Designing a minibinder against a sulfatase-modifying factor enzyme-like protein

The target is a sulfatase-modifying factor enzyme-like domain-containing protein from Pseudomonadota, possibly represented here by a single domain.

Target sequence: MPDQRGNSAVMLGLLCLAMAMSRPALAEMQPVGGFEIDRTEVTVGAFRQFVTATGTVTAAERRGGGEVYEAGWTRKPGWTWQAPFGVPAGDDEPAVHVTYAEAEAYCRWAGKRLPTDAEWLEAAYTERRASPPSPFETGRTYLYPTGATPNGANCLGDCGPTPAIDHTSRLTRGIGHAPAGSTKPGVNGLYDMGANAWEWVDGDLGGGQKITRGGSWWYGAVQMHRDHTAGKPPETAVVYIGFRCARSR

The site consists mostly of loops. It includes the target's stretch from Y69 to K76, an aromatic run from W217 to Y219, and charged residues such as D158, R173 and K232. The binder has 90 residues.

Starting binder: SLAEELKEKLEELRERLKEVETKEELKEVYKEFREVVKEMKENGIEPLNLGNPQFQNEFQKQIQRLFPKHPPGFDPDQIDDKNEDKVFGN

This is the structural model for those sequences.
């Protein structure tokens, strides 16, 4: 009876499992119609895997910091994807201060792509699950990713009586992003399609700009509305724009 | 301290925003806001921590009320030196 061989195989198997269990987590995807989309915004932890694997130095890092709007655009030294307000972010916070090209490159590295504008809009506003939980109804199109109202999103201060974070008391600090999966899931079970961070999508706004969708905690409920359309030059790296990936079925 | 003075000024400007009645008043409040933020930056005072996003959110509400021809979702970060006159209707 090869007990020594069996014990050696068990130890090797445990070592393999431990190494496999240490792999970085990627966002789970939600099927929506003919495509899949990340259930959350791409996180700092997930983006770090891409940076580590590829050796990417982001444009915000090369420029000496990303930007914020404060009565004009201001570059902030040390504001980067891993320190959005100049202070290290949690690994589950959205990766921001990324350009369109960097978001696209991450999604490609992950075996994915950026969602098209039409895909992002369908995923955020039109419920496709066969048996969605209340209050969502299959085939309905909603005004907000949170449903009929913006209530519960991580937006600045007009996302209803029970906002995800009460920003009215946060006058002394710049950390406002919610961790992935910590808000109420919305249409199609997706997190933070409304607010938290604006999201790059594959779509042209005109004038050399790429479309951004969803709004952020920096803005109110208006930016979450289905009819809101915005964009930025693709080289923009700012504290309130991140992304999520999609994949064709 | 200067930081406390500038915080109070920004809070006053935010309260004035709620009471503006004309496009000209809105433009003037925005101009004063720019001056406060500029002074903060020249003195190493971080505007984010002193209510900058809250001012911009209130400003957006007043822009939509006073300039109803702007599409829903006009964003304050679309204002820069090149387009200020267009935004305020000059």
């Amino acid at each position: 009876m090869p007990d020594q061989r069996g014990n050696s195989a068990v130890m090797l198997g445990l070592l393999c499992l431990a190494m496999a269990m240490s792999r970085p987590a990627l966002a789970e995807m939600q099927p929506v119609g003919g495509f899949e989309i990340d259930r959350t915004e791409v996180t700092v932890g997930a983006f770090r895997q891409f940076v580590t694997a590829t050796g990417t130095v982001t444009a915000a890092e090369r420029r000496g910091g990303g930007e914020v709007y404060e009565a004009g655009w201001t570059r902030k030294p040390g504001w980067t994807w891993q320190a959005p307000f100049g202070v290290p972010a949690g690994d589950d916070e959205p990766a921001v201060h990324v350009t369109y090209a960097e978001a696209e490159a991450y999604c490609r590295w992950a075996g994915k792509r950026l969602p098209t504008d039409a895909e992002w809009l369908e995923a955020a506003y039109t419920e496709r699950r066969a048996s969605p939980p209340s209050p969502f109804e299959t085939g309905r199109t909603y005004l907000y990713p949170t449903g009929a109202t913006p209530n519960g999103a991580n937006c600045l201060g007009d996302c209803g009586p029970t906002p995800a974070i009460d920003h009215t008391s946060r006058l002394t600090r710049g950390i406002g992003h919610a961790p992935a999966g910590s808000t109420k899931p919305g249409v199609n079970g997706l997190y933070d399609m409304g607010a938290n961070a604006w999201e790059w999508v594959d779509g042209d706004l005109g004038g050399g700009q790429k479309i951004t969708r969803g709004g952020s905690w920096w803005y109110g409920a208006v930016q979450m509305h289905r009819d809101h359309t915005a964009g930025k030059p693709p080289e923009t790296a700012v504290v309130y724009i991140g992304f999520r990936c999609a994949r064709s079925r | 301290s200067l930081a406390e003075e500038l915080k109070e000024k920004l809070e006053e400007l935010r309260e004035r925003l709620k009471e503006v009645e004309t496009k000209e008043e809105l433009k003037e409040v925005y101009k004063e806001f720019r001056e406060v933020v500029k002074e903060m930056k020249e003195n190493g005072i971080e505007p984010l921590n002193l209510g900058n996003p809250q001012f911009q959110n209130e400003f957006q509400k007043q822009i939509q009320r006073l300039f109803p021809k702007h599409p829903p979702g006009f964003d304050p970060d679309q204002i820069d030196d090149k387009n200020e006159d267009k935004v305020f209707g000059n």

All structures and binding outcomes here are computational estimates, and none has been measured. Each variant is made from the best design so far and compared with it.

1. Problem: The binder's loop residue P76 rests against target Y219 and hydrogen-bonds through its backbone to Y69. Does P76Y help or harm predicted binding? Solution: It helps, and this becomes the best design so far. The tyrosine keeps the backbone bond, lies against both Y69 and Y219, and hydrogen-bonds to target W218. A larger side chain probably fills this aromatic patch better.

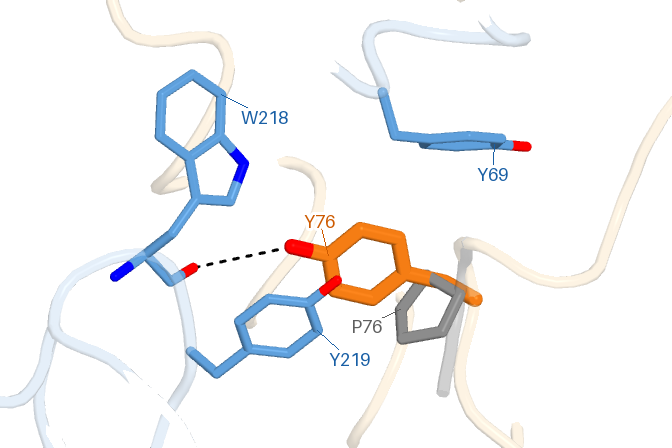
P76Y beside target Y69, W218 and Y219, with the old side chain gray, the new one orange and target residues blue. Each close-up shows one of several predicted models, with close polar atoms joined by dashes; some don't hold up in repeat predictions, and the text doesn't count them.

2. Problem: Binder F33, in helix 2, sits against target A71, while loop residue G73 grazes target H228, T229 and A230. How do F33L and G73R together look for binding? Solution: Very poor, in the prediction, and both are dropped. No reliable complex emerges. Leucine may cover A71 badly, or arginine may crowd the loop, but this pair cannot separate the effects.

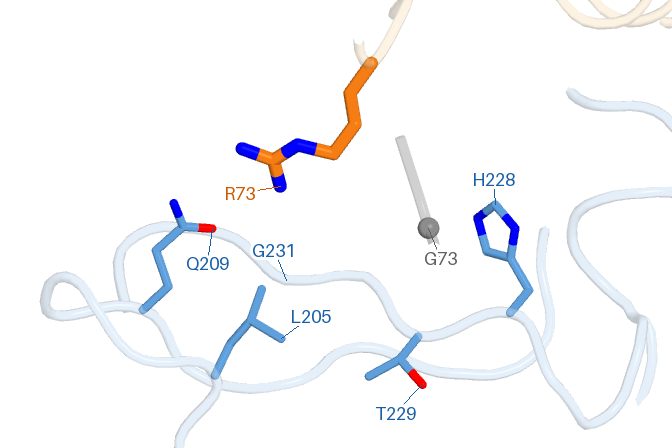
G73R laid onto the earlier design's pose, near target L205, Q209, H228, T229 and G231.

3. Problem: The binder's loop residue E46 forms a salt bridge with target K76, close to the like-charged E70. Does E46Y compromise predicted binding? Solution: Yes, severely, so E46 stays. Tyrosine only brushes target K76 and W79, the binder shifts, and contacts with E70, R173 and Y240 are lost elsewhere. The salt bridge seems to help hold the binder in position.

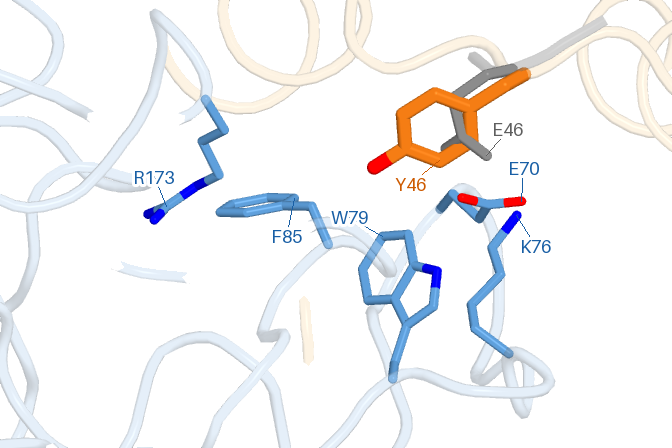
E46Y with target E70, K76, W79, F85 and R173.

4. Problem: Binder Q56, in helix 3, touches target Y69 and hydrogen-bonds to the backbone of Y69 and A71. Is Q56K expected to help or harm binding? Solution: It harms it greatly and is discarded. The model cannot place the binder with confidence. Glutamine's amide both donates and accepts hydrogen bonds, whereas lysine only donates and brings a charge, which probably suits this stretch of backbone poorly.

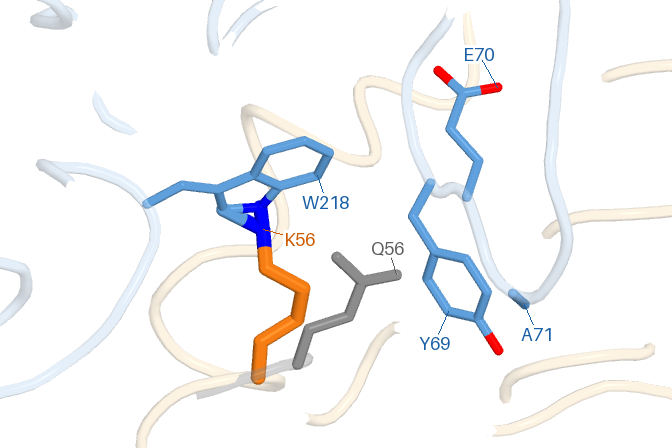
Q56K with target Y69, E70, A71 and W218.

5. Problem: The binder's loop residue P47 leans on target E70. How does P47K look for binding? Solution: Predicted binding deteriorates sharply, so proline stays. No dependable binding arrangement is found, although lysine might have paired with E70. Proline's rigidity may shape this loop, or the nearby target K76 and R173 may repel a positive charge.

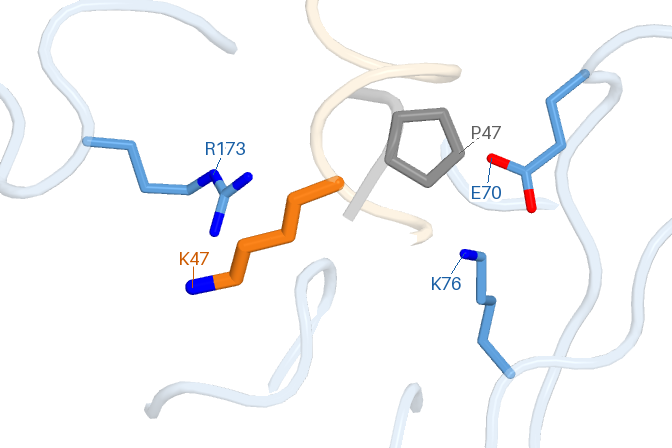
P47K laid onto the earlier design's pose, near target E70, K76 and R173.

6. Problem: Binder R34, in helix 2, contacts target A71. Does R34T compromise predicted binding? Solution: No, it roughly matches the best design so far, and is not adopted. Threonine still reaches A71, suggesting that this contact needs neither arginine's length nor its charge.

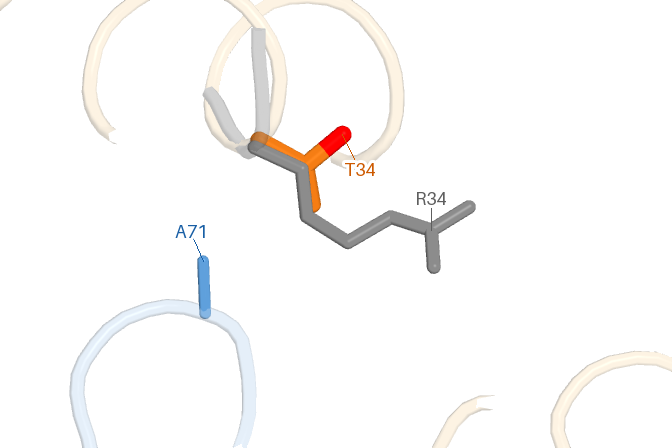
R34T beside target A71.

7. Problem: Binder Y30, also in helix 2, hydrogen-bonds to target Y69. Does Y30L help or harm binding in the model? Solution: It harms it, and Y30 stays. Leucine makes no lasting target contact, and binder V37 loses touch with A71. Both the hydroxyl and the ring are gone, so this variant alone cannot say which matters.

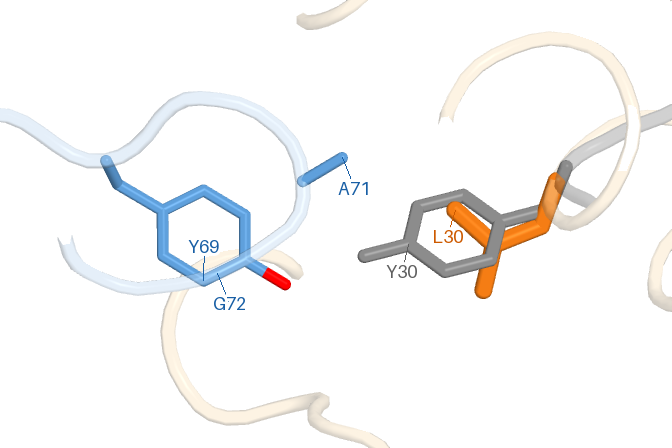
Y30L with target Y69, A71 and G72.

8. Problem: Return to binder E46, salt-bridged to target K76 and near E70. How does E46K look for binding? Solution: Very poor, by prediction, and it is rejected. The binder has no trustworthy placement. Facing K76 with another positive charge probably costs more than any attraction to E70 repays.

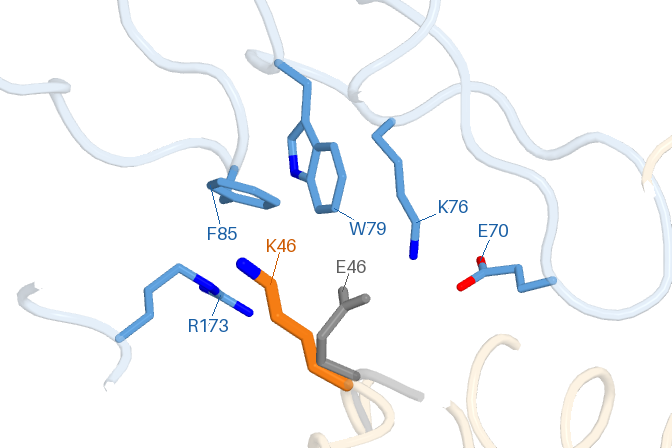
E46K laid onto the earlier design's pose, near target E70, K76, W79, F85 and R173.

9. Problem: Binder F33 covers target A71. Does F33L on its own compromise predicted binding? Solution: Yes, badly, so it is set aside. Again no convincing complex forms. This mutation is enough to account for variant 2, leaving the effect of G73R unknown. The position seems to need a broad aromatic side chain, perhaps to support the binder's fold as well as to cover A71.

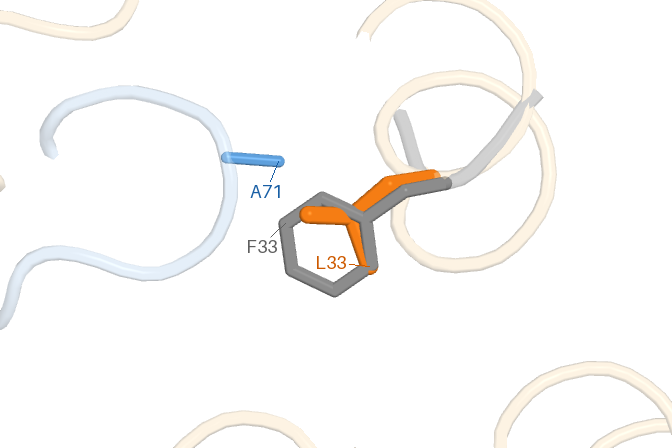
F33L laid onto the earlier design's pose, beside target A71.

10. Problem: Binder Y76 lies against target Y69 and Y219, hydrogen-bonding to W218 and, through its backbone, to Y69. Does Y76I help or harm predicted binding? Solution: Neither, really, and tyrosine is retained. Isoleucine keeps the Y69 contacts but loses the others, while binder Q60 now meets Y219. The bonds to W218 therefore look dispensable, and hydrophobic bulk against Y69 may be enough.

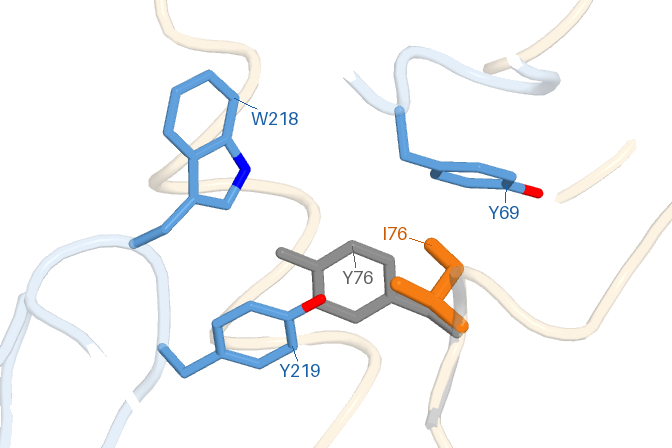
Y76I with target Y69, W218 and Y219.

11. Problem: Binder Y30 offers its hydrogen bond to target Y69. How does Y30F look for binding? Solution: Unremarkable, with predicted binding about unchanged, so Y30 remains. Phenylalanine cannot make that bond and only skims target Y69 and A71. Set beside Y30L, this suggests that the ring matters more than the hydroxyl.

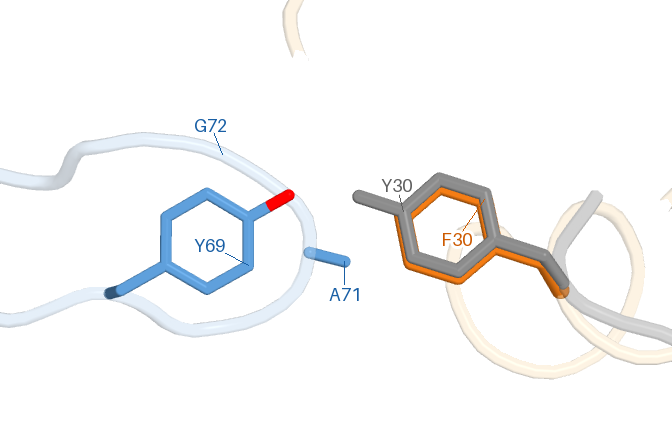
Y30F with target Y69, A71 and G72.

12. Problem: Binder K61, in helix 3, forms a salt bridge with target D158. Does K61R compromise predicted binding? Solution: No, it comes out about level, and lysine stays. Arginine makes the same bridge, so either positive side chain appears to serve.

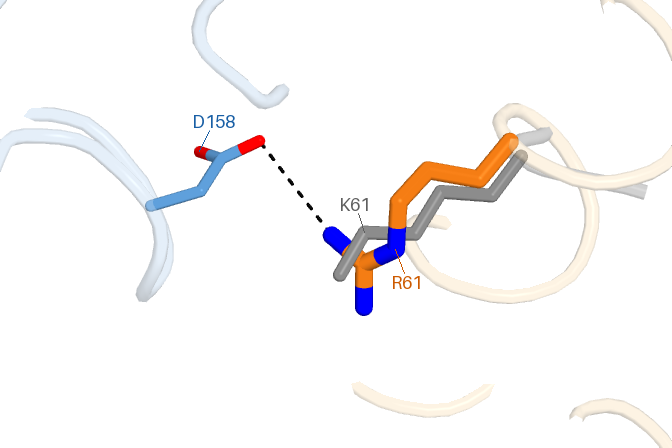
K61R beside target D158.

13. Problem: Binder N52, in helix 3, touches target E70, and binder Y76 engages Y69, W218 and Y219. Do N52T and Y76E together help or harm predicted binding? Solution: They harm it, and neither is kept. Threonine has no steady target contact, while glutamate retains only the contacts with Y69. Isoleucine lost the same partners without penalty, so a charge among aromatic rings may be the trouble, but N52T could equally be responsible.

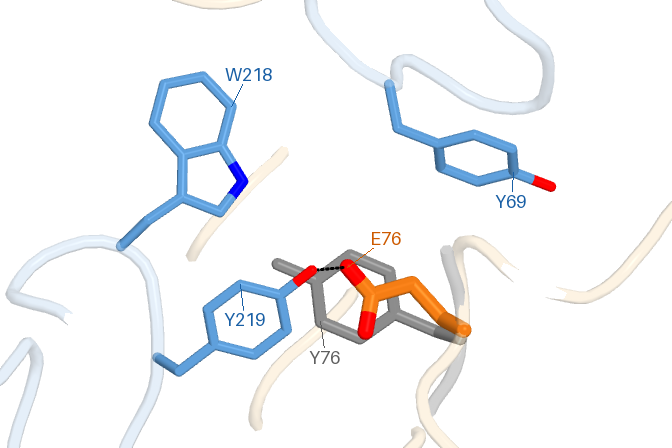
Y76E with target Y69, W218 and Y219.

14. Problem: Consider binder Y30 again, hydrogen-bonded to target Y69. How does Y30M look for binding? Solution: Poor; modelled binding deteriorates, and the mutation is dropped. Methionine does not stay in contact with the target, and binder Q56 loses its bond to the A71 backbone. With leucine and methionine both worse and phenylalanine level, an aromatic ring seems preferred.

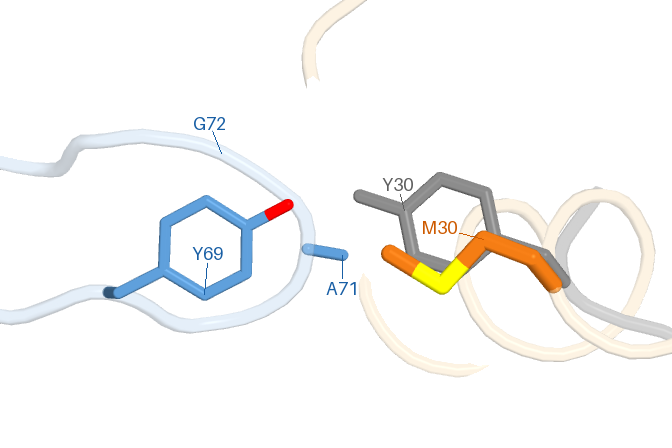
Y30M with target Y69, A71 and G72.

15. Problem: Binder F33 rests on target A71. Does F33W compromise predicted binding? Solution: No, it is an improvement and becomes the best design so far. Tryptophan also rests on A71, and its wider ring may cover it more fully. The contacts alone do not explain the gain, since binder Y30, N52 and D77 lose their links to target Y69, E70 and Y240, respectively.

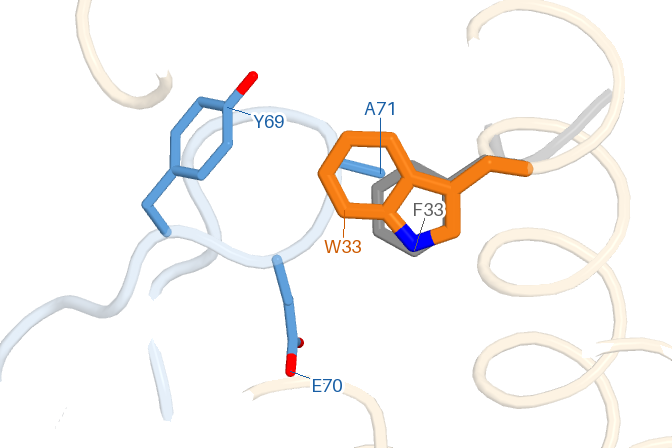
F33W with target Y69, E70 and A71.

16. Problem: Binder E46 pairs with target K76 near E70, while binder F59, in helix 3, has no regular target contact. Do E46D and F59L together help or harm predicted binding? Solution: They help, and both are carried forward. Aspartate keeps the salt bridge, still close to E70, and leucine stays off the target. Binder K41 gains a hydrogen bond to the E70 backbone, while N57 loses contact with target L156. A shorter acid or altered packing within the binder could be the cause, and neither can be credited alone.

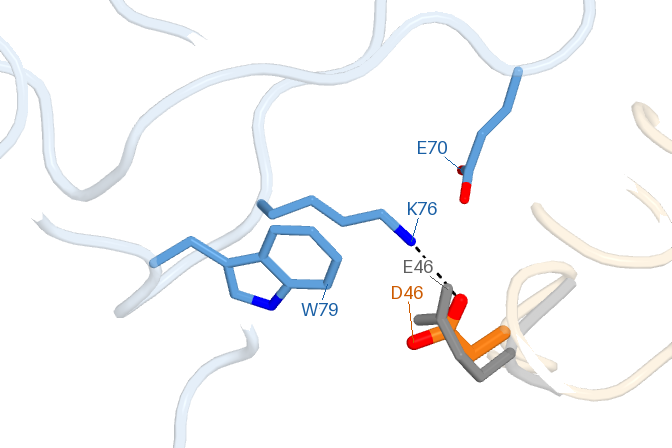
E46D with target E70, K76 and W79.

17. Problem: Binder W33 lies on target A71, and binder P53, in helix 3, lies on target W218. How do W33F and P53H together look for binding? Solution: Very poor, in the prediction, and both are rejected. The model finds no credible docking. Phenylalanine at 33 supported a complex in earlier designs, so suspicion falls on histidine, which may crowd W218, although P53H is never tested alone.

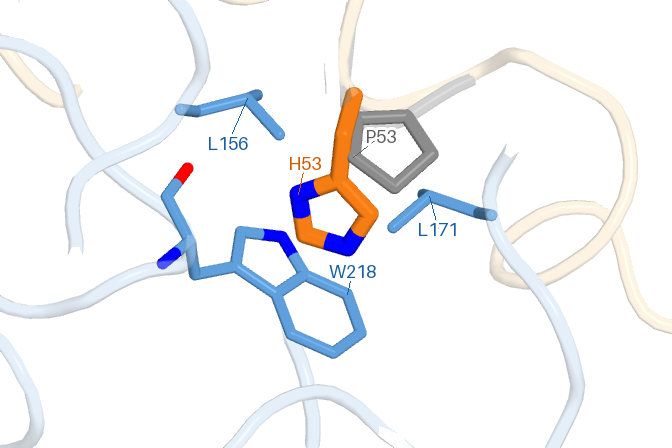
P53H laid onto the earlier design's pose, near target L156, L171 and W218.

The best design overall is variant 16, carrying F33W, E46D, F59L and P76Y. It is predicted to bind far better than the starting design, with a confidently modelled interface.

Final binder: SLAEELKEKLEELRERLKEVETKEELKEVYKEWREVVKEMKENGIDPLNLGNPQFQNELQKQIQRLFPKHPPGFDYDQIDDKNEDKVFGN

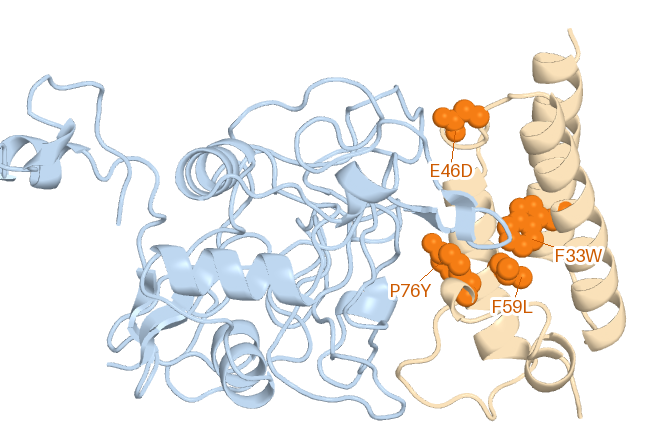
The final complex, with the target pale blue, the binder pale orange and side chains that differ from the start as orange spheres.

What does this target want from a binder? Around its Y69, E70 and A71, the predictions favor a large aromatic residue at binder position 33, preferably tryptophan, an aromatic ring at 30, and glutamine at 56 to bond with the target backbone. They favor an acid at binder 46 facing target K76, followed by proline at 47, and tyrosine or isoleucine at binder 76 against target Y69. Proline at 53 is the cautious choice beside target W218. Binder 61 accepts lysine or arginine opposite target D158, and 34 tolerates threonine. Binder D75, bonded to target Q223 and H228, and D77, salt-bridged to target K232, also contribute contacts but are never varied.

The predictions argue against leucine at binder 33, leucine or methionine at 30, tyrosine at 46, and lysine at 46, 47 or 56. G73R, N52T, Y76E and P53H appear only in unfavorable pairs, so their individual effects remain uncertain.